The starting design is a helical minibinder of 84 residues that has no reliably predicted position on its target. That target is a protein annotated as Molybdopterin, from an Erysipelotrichaceae bacterium, or possibly one domain of it. All structures and outcomes here come from computation, with nothing measured in the laboratory.

Target sequence: MNKQVICIVCPKGCKVTVSKQDGVYTTTGNACIRGNVYGIQEATEPKRVLTTTVKINGASIPRCPVVSSAPILKDDLFKVISLLEAVELTAPVHINQVICANVLGSGIDMIAAKTMEKKHDL

Starting binder sequence: GLDSFIEMIEKQMEVAKKELPDYDKVSEKIVTSLKANFNIVFKLANDKEKALKLFRRMFPDNSDEEYEKAYEKLKEIFKDFLNQ

Structure prediction before any mutation:
Amino acid sequence: MNKQVICIVCPKGCKVTVSKQDGVYTTTGNACIRGNVYGIQEATEPKRVLTTTVKINGASIPRCPVVSSAPILKDDLFKVISLLEAVELTAPVHINQVICANVLGSGIDMIAAKTMEKKHDL
Amino acid sequence: GLDSFIEMIEKQMEVAKKELPDYDKVSEKIVTSLKANFNIVFKLANDKEKALKLFRRMFPDNSDEEYEKAYEKLKEIFKDFLNQ
Repeated sequence: MNKQVICIVCPKGCKVTVSKQDGVYTTTGNACIRGNVYGIQEATEPKRVLTTTVKINGASIPRCPVVSSAPILKDDLFKVISLLEAVELTAPVHINQVICANVLGSGIDMIAAKTMEKKHDL
Repeated sequence: GLDSFIEMIEKQMEVAKKELPDYDKVSEKIVTSLKANFNIVFKLANDKEKALKLFRRMFPDNSDEEYEKAYEKLKEIFKDFLNQ
């Protein structure tokens, strides 16, 4: 397994390559031990893009598809889904519109995956 | 945890209190984000049963007293936002 991450610990922005051999994680490209630690953490934390729907009023279909702006920690997926159950939108909604910002303090947004038009004269 | 989640909501509402009155200086994306999060807080602050159910699902390792205190704090955060 080889994975490249950009270390954000300092302004140098090292391009760190994280490898796993015989159950051992090693790094190259890091200028310091903090890049080693950061790179291994980023490479090993399970994350997943979240795709789901939220309630919407005034559209032809009562559910608006939403997607996370970046992969979310797997352990946080259930919490984000639960929070989204409290969301109720009103059409129109535009593709990439932010539906829920900075979910759980992660810096990741849930955004509309599709434009949802308002029903005409209903 | 639950306490950190409530503190995050409080921080987000404080940002909204500063940014929404002066929205001409704030990007449309930020305004939309603040309104989206406000609507979530509004619904939870006005429906105790829904809020407690959510807290228990998100943070199952708390006592009933802790969930009640979190809800009361959520209500106070929302009231403080409206009273400005």

Each round makes replacements in the reference, the best binder so far, and is judged against it.

## Round 1: Positions 5 and 8

Q: What does Phe5Glu + Met8Leu do in the binder's first helix?

A: It scores below the reference. An aromatic ring becomes an acid, and a flexible side chain becomes a branched one. Neither design has a dependable pose, so contacts cannot explain the drop. The starting design stays.

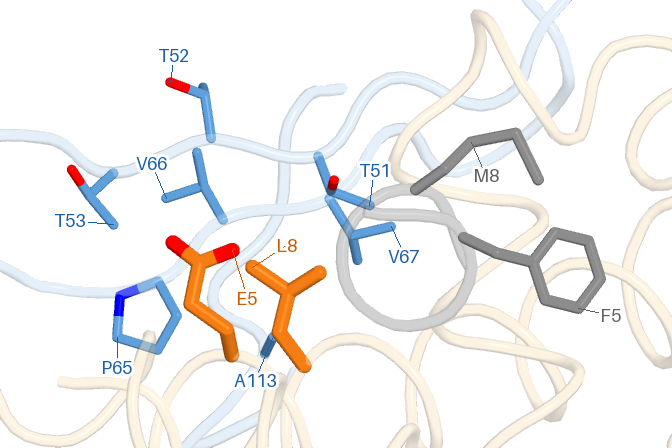
Phe5Glu + Met8Leu near target Thr51 to Thr53 and Pro65 to Val67, with the old binder laid onto the new pose, old side chains gray, new ones orange and target residues blue. In every panel, a dashed line is a polar contact in that particular model; the discussion ignores those that don't recur across predictions.

## Round 2: Position 32

Q: How does Thr32Gln, a longer polar side chain in helix 2, fare?

A: It scores above the reference and takes its place. The binder now has a defined pose, with Gln32 grazing Val98 on a target strand. Glutamine's extra reach may help, though so light a contact hardly explains the whole change.

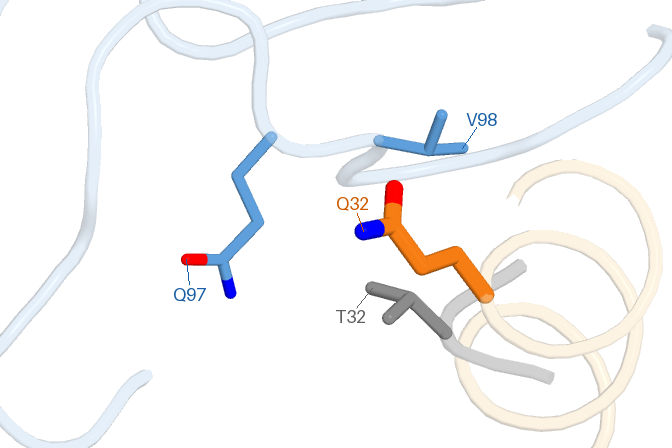
Thr32Gln beside target Gln97 and Val98.

## Round 3: Position 58

Q: What follows from Met58Asp in helix 3?

A: The variant scores far below the reference. Met58 lay against target Lys79, and with aspartate the pose becomes uncertain. An acid might seem a natural partner for lysine, but this spot probably depends on nonpolar contact with the lysine's carbon chain.

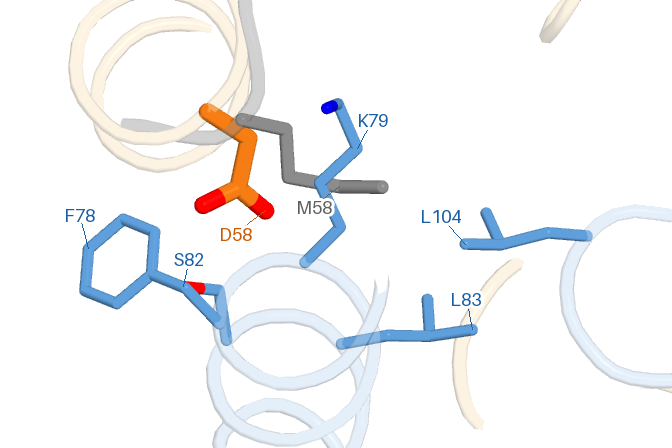
Met58Asp laid onto the earlier pose, near target Phe78, Lys79 and Leu83.

## Round 4: Positions 5 and 12

Q: Where does Phe5Tyr + Gln12Val, both in helix 1, land?

A: Far below the reference, with no dependable pose. Phe5 rested on target Leu104, while Gln12 only brushed target Ala101 and Asn102. Tyrosine's hydroxyl may be costly to bury beside a leucine, and valine favors helices less than glutamine does. Either could be responsible.

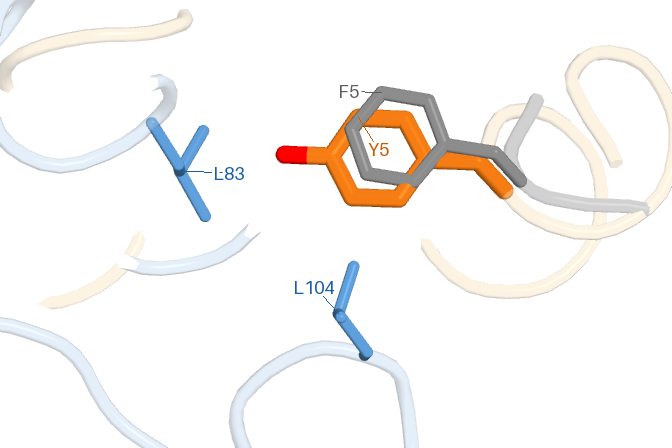
Phe5Tyr overlaid on the earlier pose, with target Leu83 and Leu104.

## Round 5: Positions 37 and 40

Q: How does helix 2 respond to Asn37Leu + Ile40Val?

A: The pair scores far below the reference, and the binder's placement becomes unclear. Asn37 touched target Ala101 and hydrogen-bonded to its backbone, a bond leucine's side chain cannot make. Ile40 sat against target Val87 and Cys100, where valine offers one carbon less. Both losses may contribute.

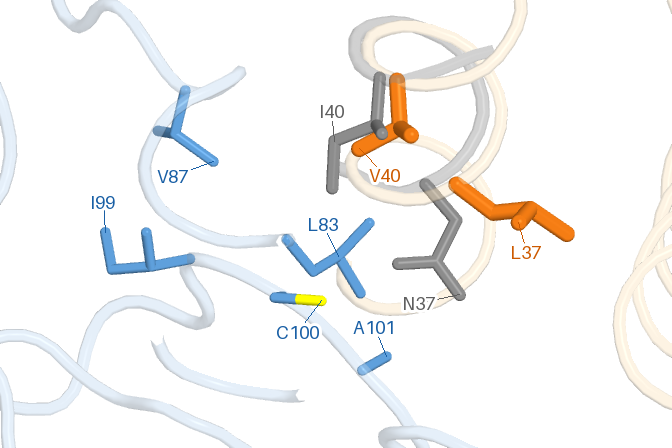
Asn37Leu + Ile40Val on the earlier pose, near target Val87, Cys100 and Ala101.

## Round 6: Position 43

Q: And Lys43Leu, farther along helix 2?

A: This scores far below the reference. Lys43 formed a salt bridge with Glu88 in a target loop, and the leucine variant has no settled pose. The positive charge probably helps hold the binder in position.

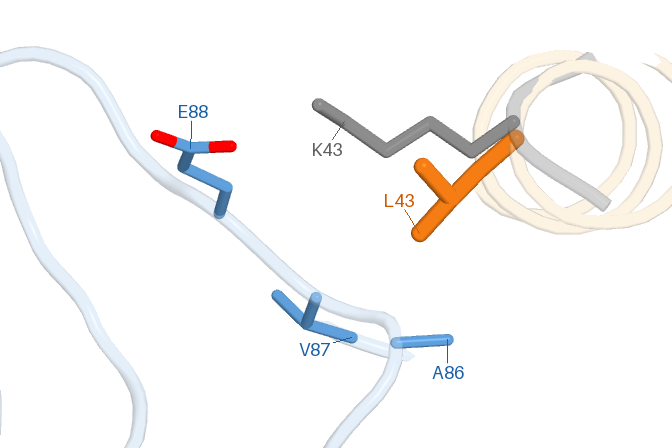
Lys43Leu on the earlier pose, beside target Ala86, Val87 and Glu88.

## Round 7: Positions 50 and 54

Q: What comes of Lys50Leu + Leu54Ile in helix 3?

A: It scores far above the reference, and both replacements are carried forward with Gln32. Where Lys50 only skimmed target Ala86, Leu50 packs against it. Position 54 shifts from target Ser82 and Leu83 to Glu85 and Ala86.

Elsewhere, binder Phe5 gains contact with target Leu83, and binder Lys53 forms a salt bridge with target Glu85. The two nonpolar side chains seem to seat the binder more snugly along the target helix, though neither can be credited alone.

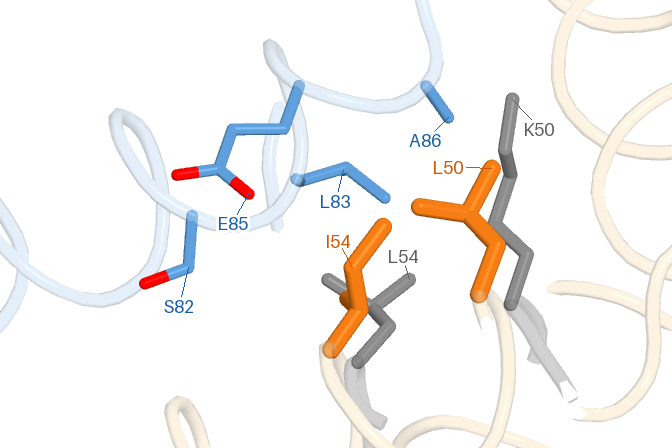
Lys50Leu + Leu54Ile with target Ser82, Leu83, Glu85 and Ala86.

## Round 8: Positions 40 and 58

Q: Ile40Phe + Met58Leu keeps both sites nonpolar; how does it score?

A: Far below the reference, and without a reliable pose. Ile40 fitted against target Val87 and Cys100, and Met58 against target Lys79 and Leu83. Shape may matter here: the ring could crowd the first site, or leucine could lack the reach for the second.

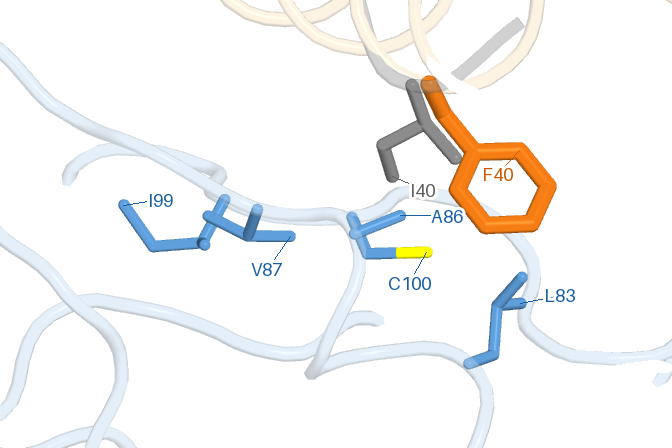
Ile40Phe laid onto the earlier pose, near target Leu83, Val87 and Cys100.

## Round 9: Positions 8 and 44

Q: What is the effect of Met8Ala + Leu44Pro, in helices 1 and 2?

A: The design falls far below the reference and loses its defined placement. Met8 covered target Leu104, and Leu44 met target Ala86. Alanine removes most of a nonpolar side chain, while proline tends to break helices, so either replacement could explain the fall.

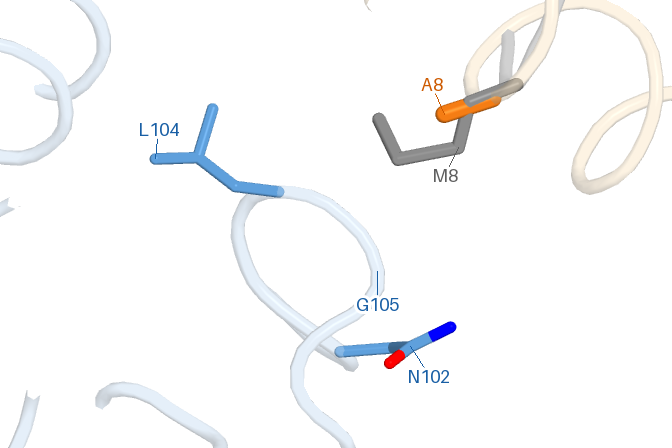
Met8Ala on the earlier pose, with target Asn102, Leu104 and Gly105.

## Round 10: Position 59

Q: What about Phe59Ala, in the loop after helix 3?

A: It scores below the reference. Phe59 leaned on target Lys79, whereas alanine makes no lasting contact. Binder Met58 also loses target Leu83, although binder Arg57 picks up target Ser82. The ring appears to support the packing at this edge.

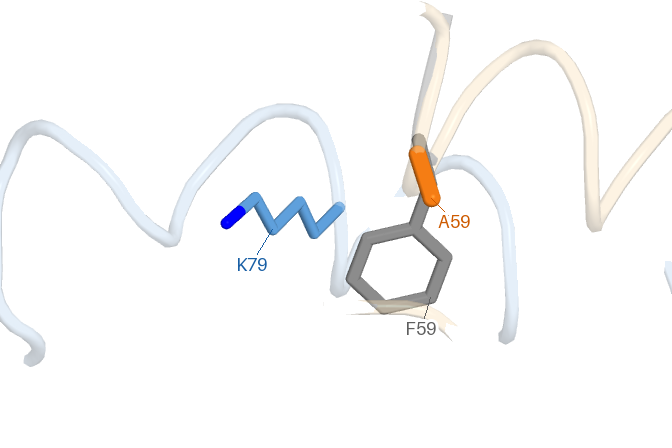
Phe59Ala beside target Lys79.

## Round 11: Position 58

Q: How does the small, uncharged Met58Ser compare?

A: Its score is far below the reference. Met58 spanned target Lys79 and Leu83, and serine leaves the pose uncertain. Together with the aspartate result, this suggests that losing the long nonpolar side chain is costly with or without an added charge.

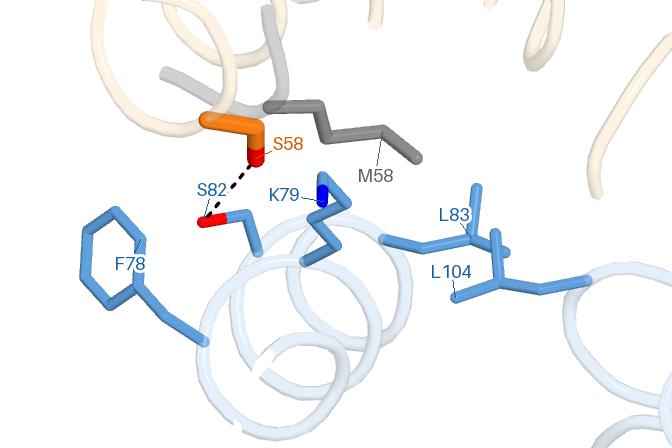
Met58Ser near target Phe78, Lys79 and Leu83.

## Round 12: Position 22

Q: What happens with Asp22His, in the loop between helices 1 and 2?

A: The variant scores above the reference, so His22 is carried forward. Neither side chain holds a steady contact with the target, so contacts do not explain the gain. An indirect effect on the loop or on overall charge is possible.

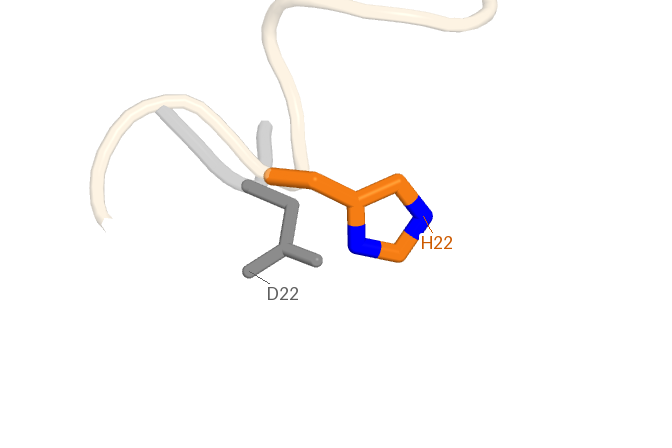
Asp22His, with no target residue near enough to draw.

## Round 13: Position 57

Q: Does Arg57Lys in helix 3 change the score?

A: It comes out about level with the reference and is not kept. Lysine preserves arginine's salt bridge with target Glu85 and adds contact with target Phe78 and Ser82, to no clear benefit. Either positive side chain seems to serve.

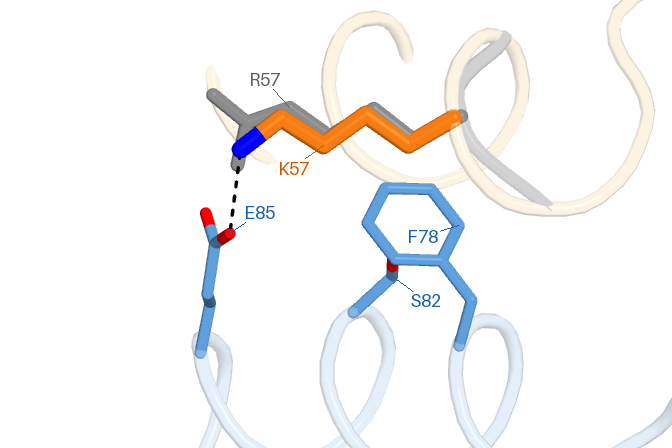
Arg57Lys with target Phe78, Ser82 and Glu85.

## Round 14: Positions 33 and 34

Q: Where does Ser33Ala + Leu34Ile in helix 2 leave the design?

A: Roughly even with the reference, which stays. Both serine and alanine at position 33 lightly brush target Val98 and Ala101, and neither residue at 34 consistently reaches the target. These sites look peripheral to the interface.

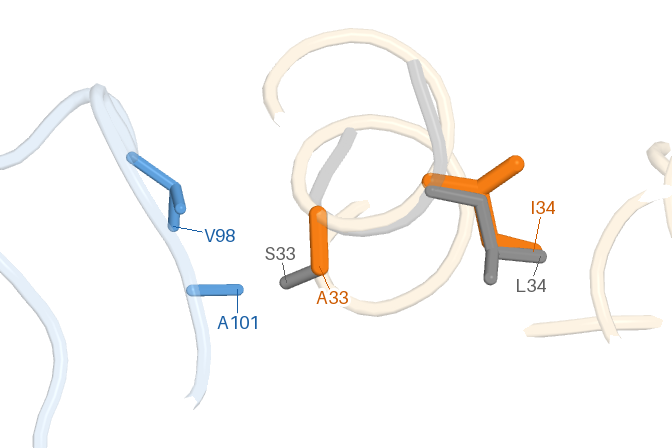
Ser33Ala + Leu34Ile near target Val98 and Ala101.

## Round 15: Positions 40 and 50

Q: What does Ile40Ala + Leu50Met bring?

A: A score far below the reference, and no trustworthy pose. Ile40 rested on target Val87 and Cys100, while Leu50 in this reference lies against target Glu85. Alanine probably leaves a gap at the nonpolar patch, but methionine may share the responsibility.

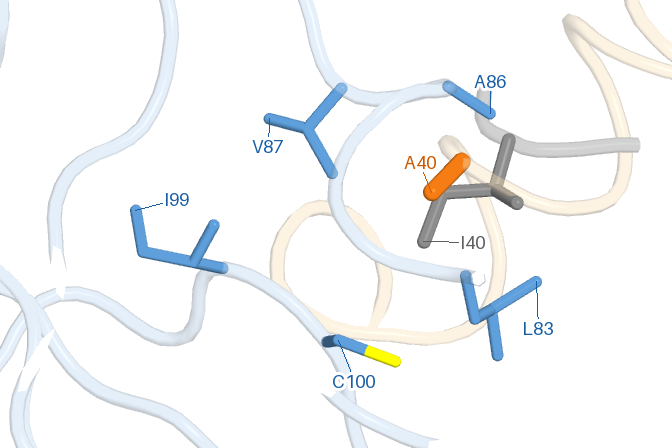
Ile40Ala overlaid on the earlier pose, near target Val87, Ile99 and Cys100.

## Round 16: Position 33

Q: How does Ser33Ala do alone?

A: It scores about the same as the reference and is set aside. The glancing contacts with target Val98 and Ala101 persist, suggesting that the serine hydroxyl adds little.

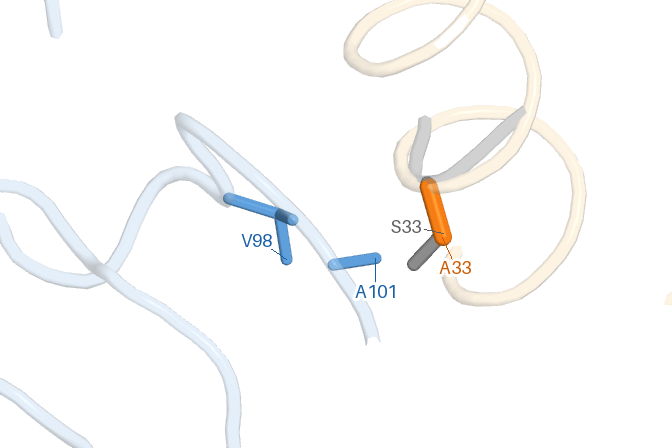
Ser33Ala beside target Val98 and Ala101.

## What the target wants

The best design overall carries Asp22His + Thr32Gln + Lys50Leu + Leu54Ile. It scores far above the start and has a confidently predicted interface.

Final binder sequence: GLDSFIEMIEKQMEVAKKELPHYDKVSEKIVQSLKANFNIVFKLANDKELALKIFRRMFPDNSDEEYEKAYEKLKEIFKDFLNQ

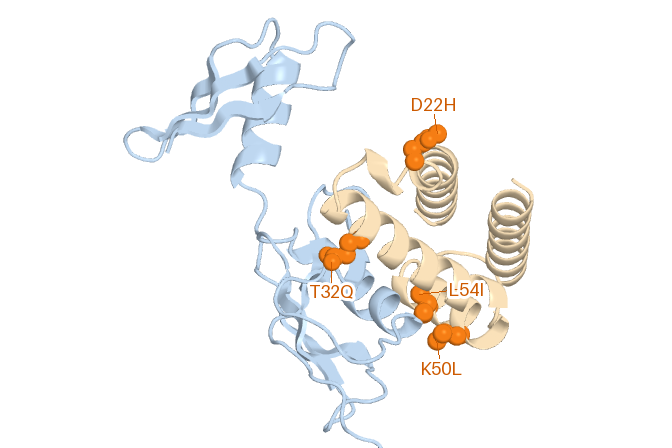
The whole final complex, with the target pale blue, the binder pale orange and side chains that differ from the start as orange spheres.

The predictions favor a nonpolar face built from all three binder helices. Phe5 and Met8 cover target Leu104, with Phe5 also reaching target Leu83. Ile40 fits against target Val87 and Cys100. Binder Leu44, Leu50 and Ile54 line the target helix around Glu85 and Ala86. The long Met58 and aromatic Phe59 rest on target Lys79.

Around that face, the predictions favor matched polar groups. The binder's amides, Gln32 and Asn37, hydrogen-bond to the target backbone at Val98 and Ala101, while its small Ala36 fits against target Val98 and Ile99. Positive side chains meet the target's acids: Lys43 pairs with Glu88, and Lys53 and Arg57 with Glu85. Lysine does about as well at 57, and histidine is preferred to aspartate at 22 for reasons that remain unclear.

Single replacements argue against short polar residues at binder position 58, trading the charge at 43 for leucine, and trimming the ring at 59. Paired replacements give less direct warnings against adding polarity at 5, shortening 8, removing the amide at 37, resizing 40 and placing proline at 44.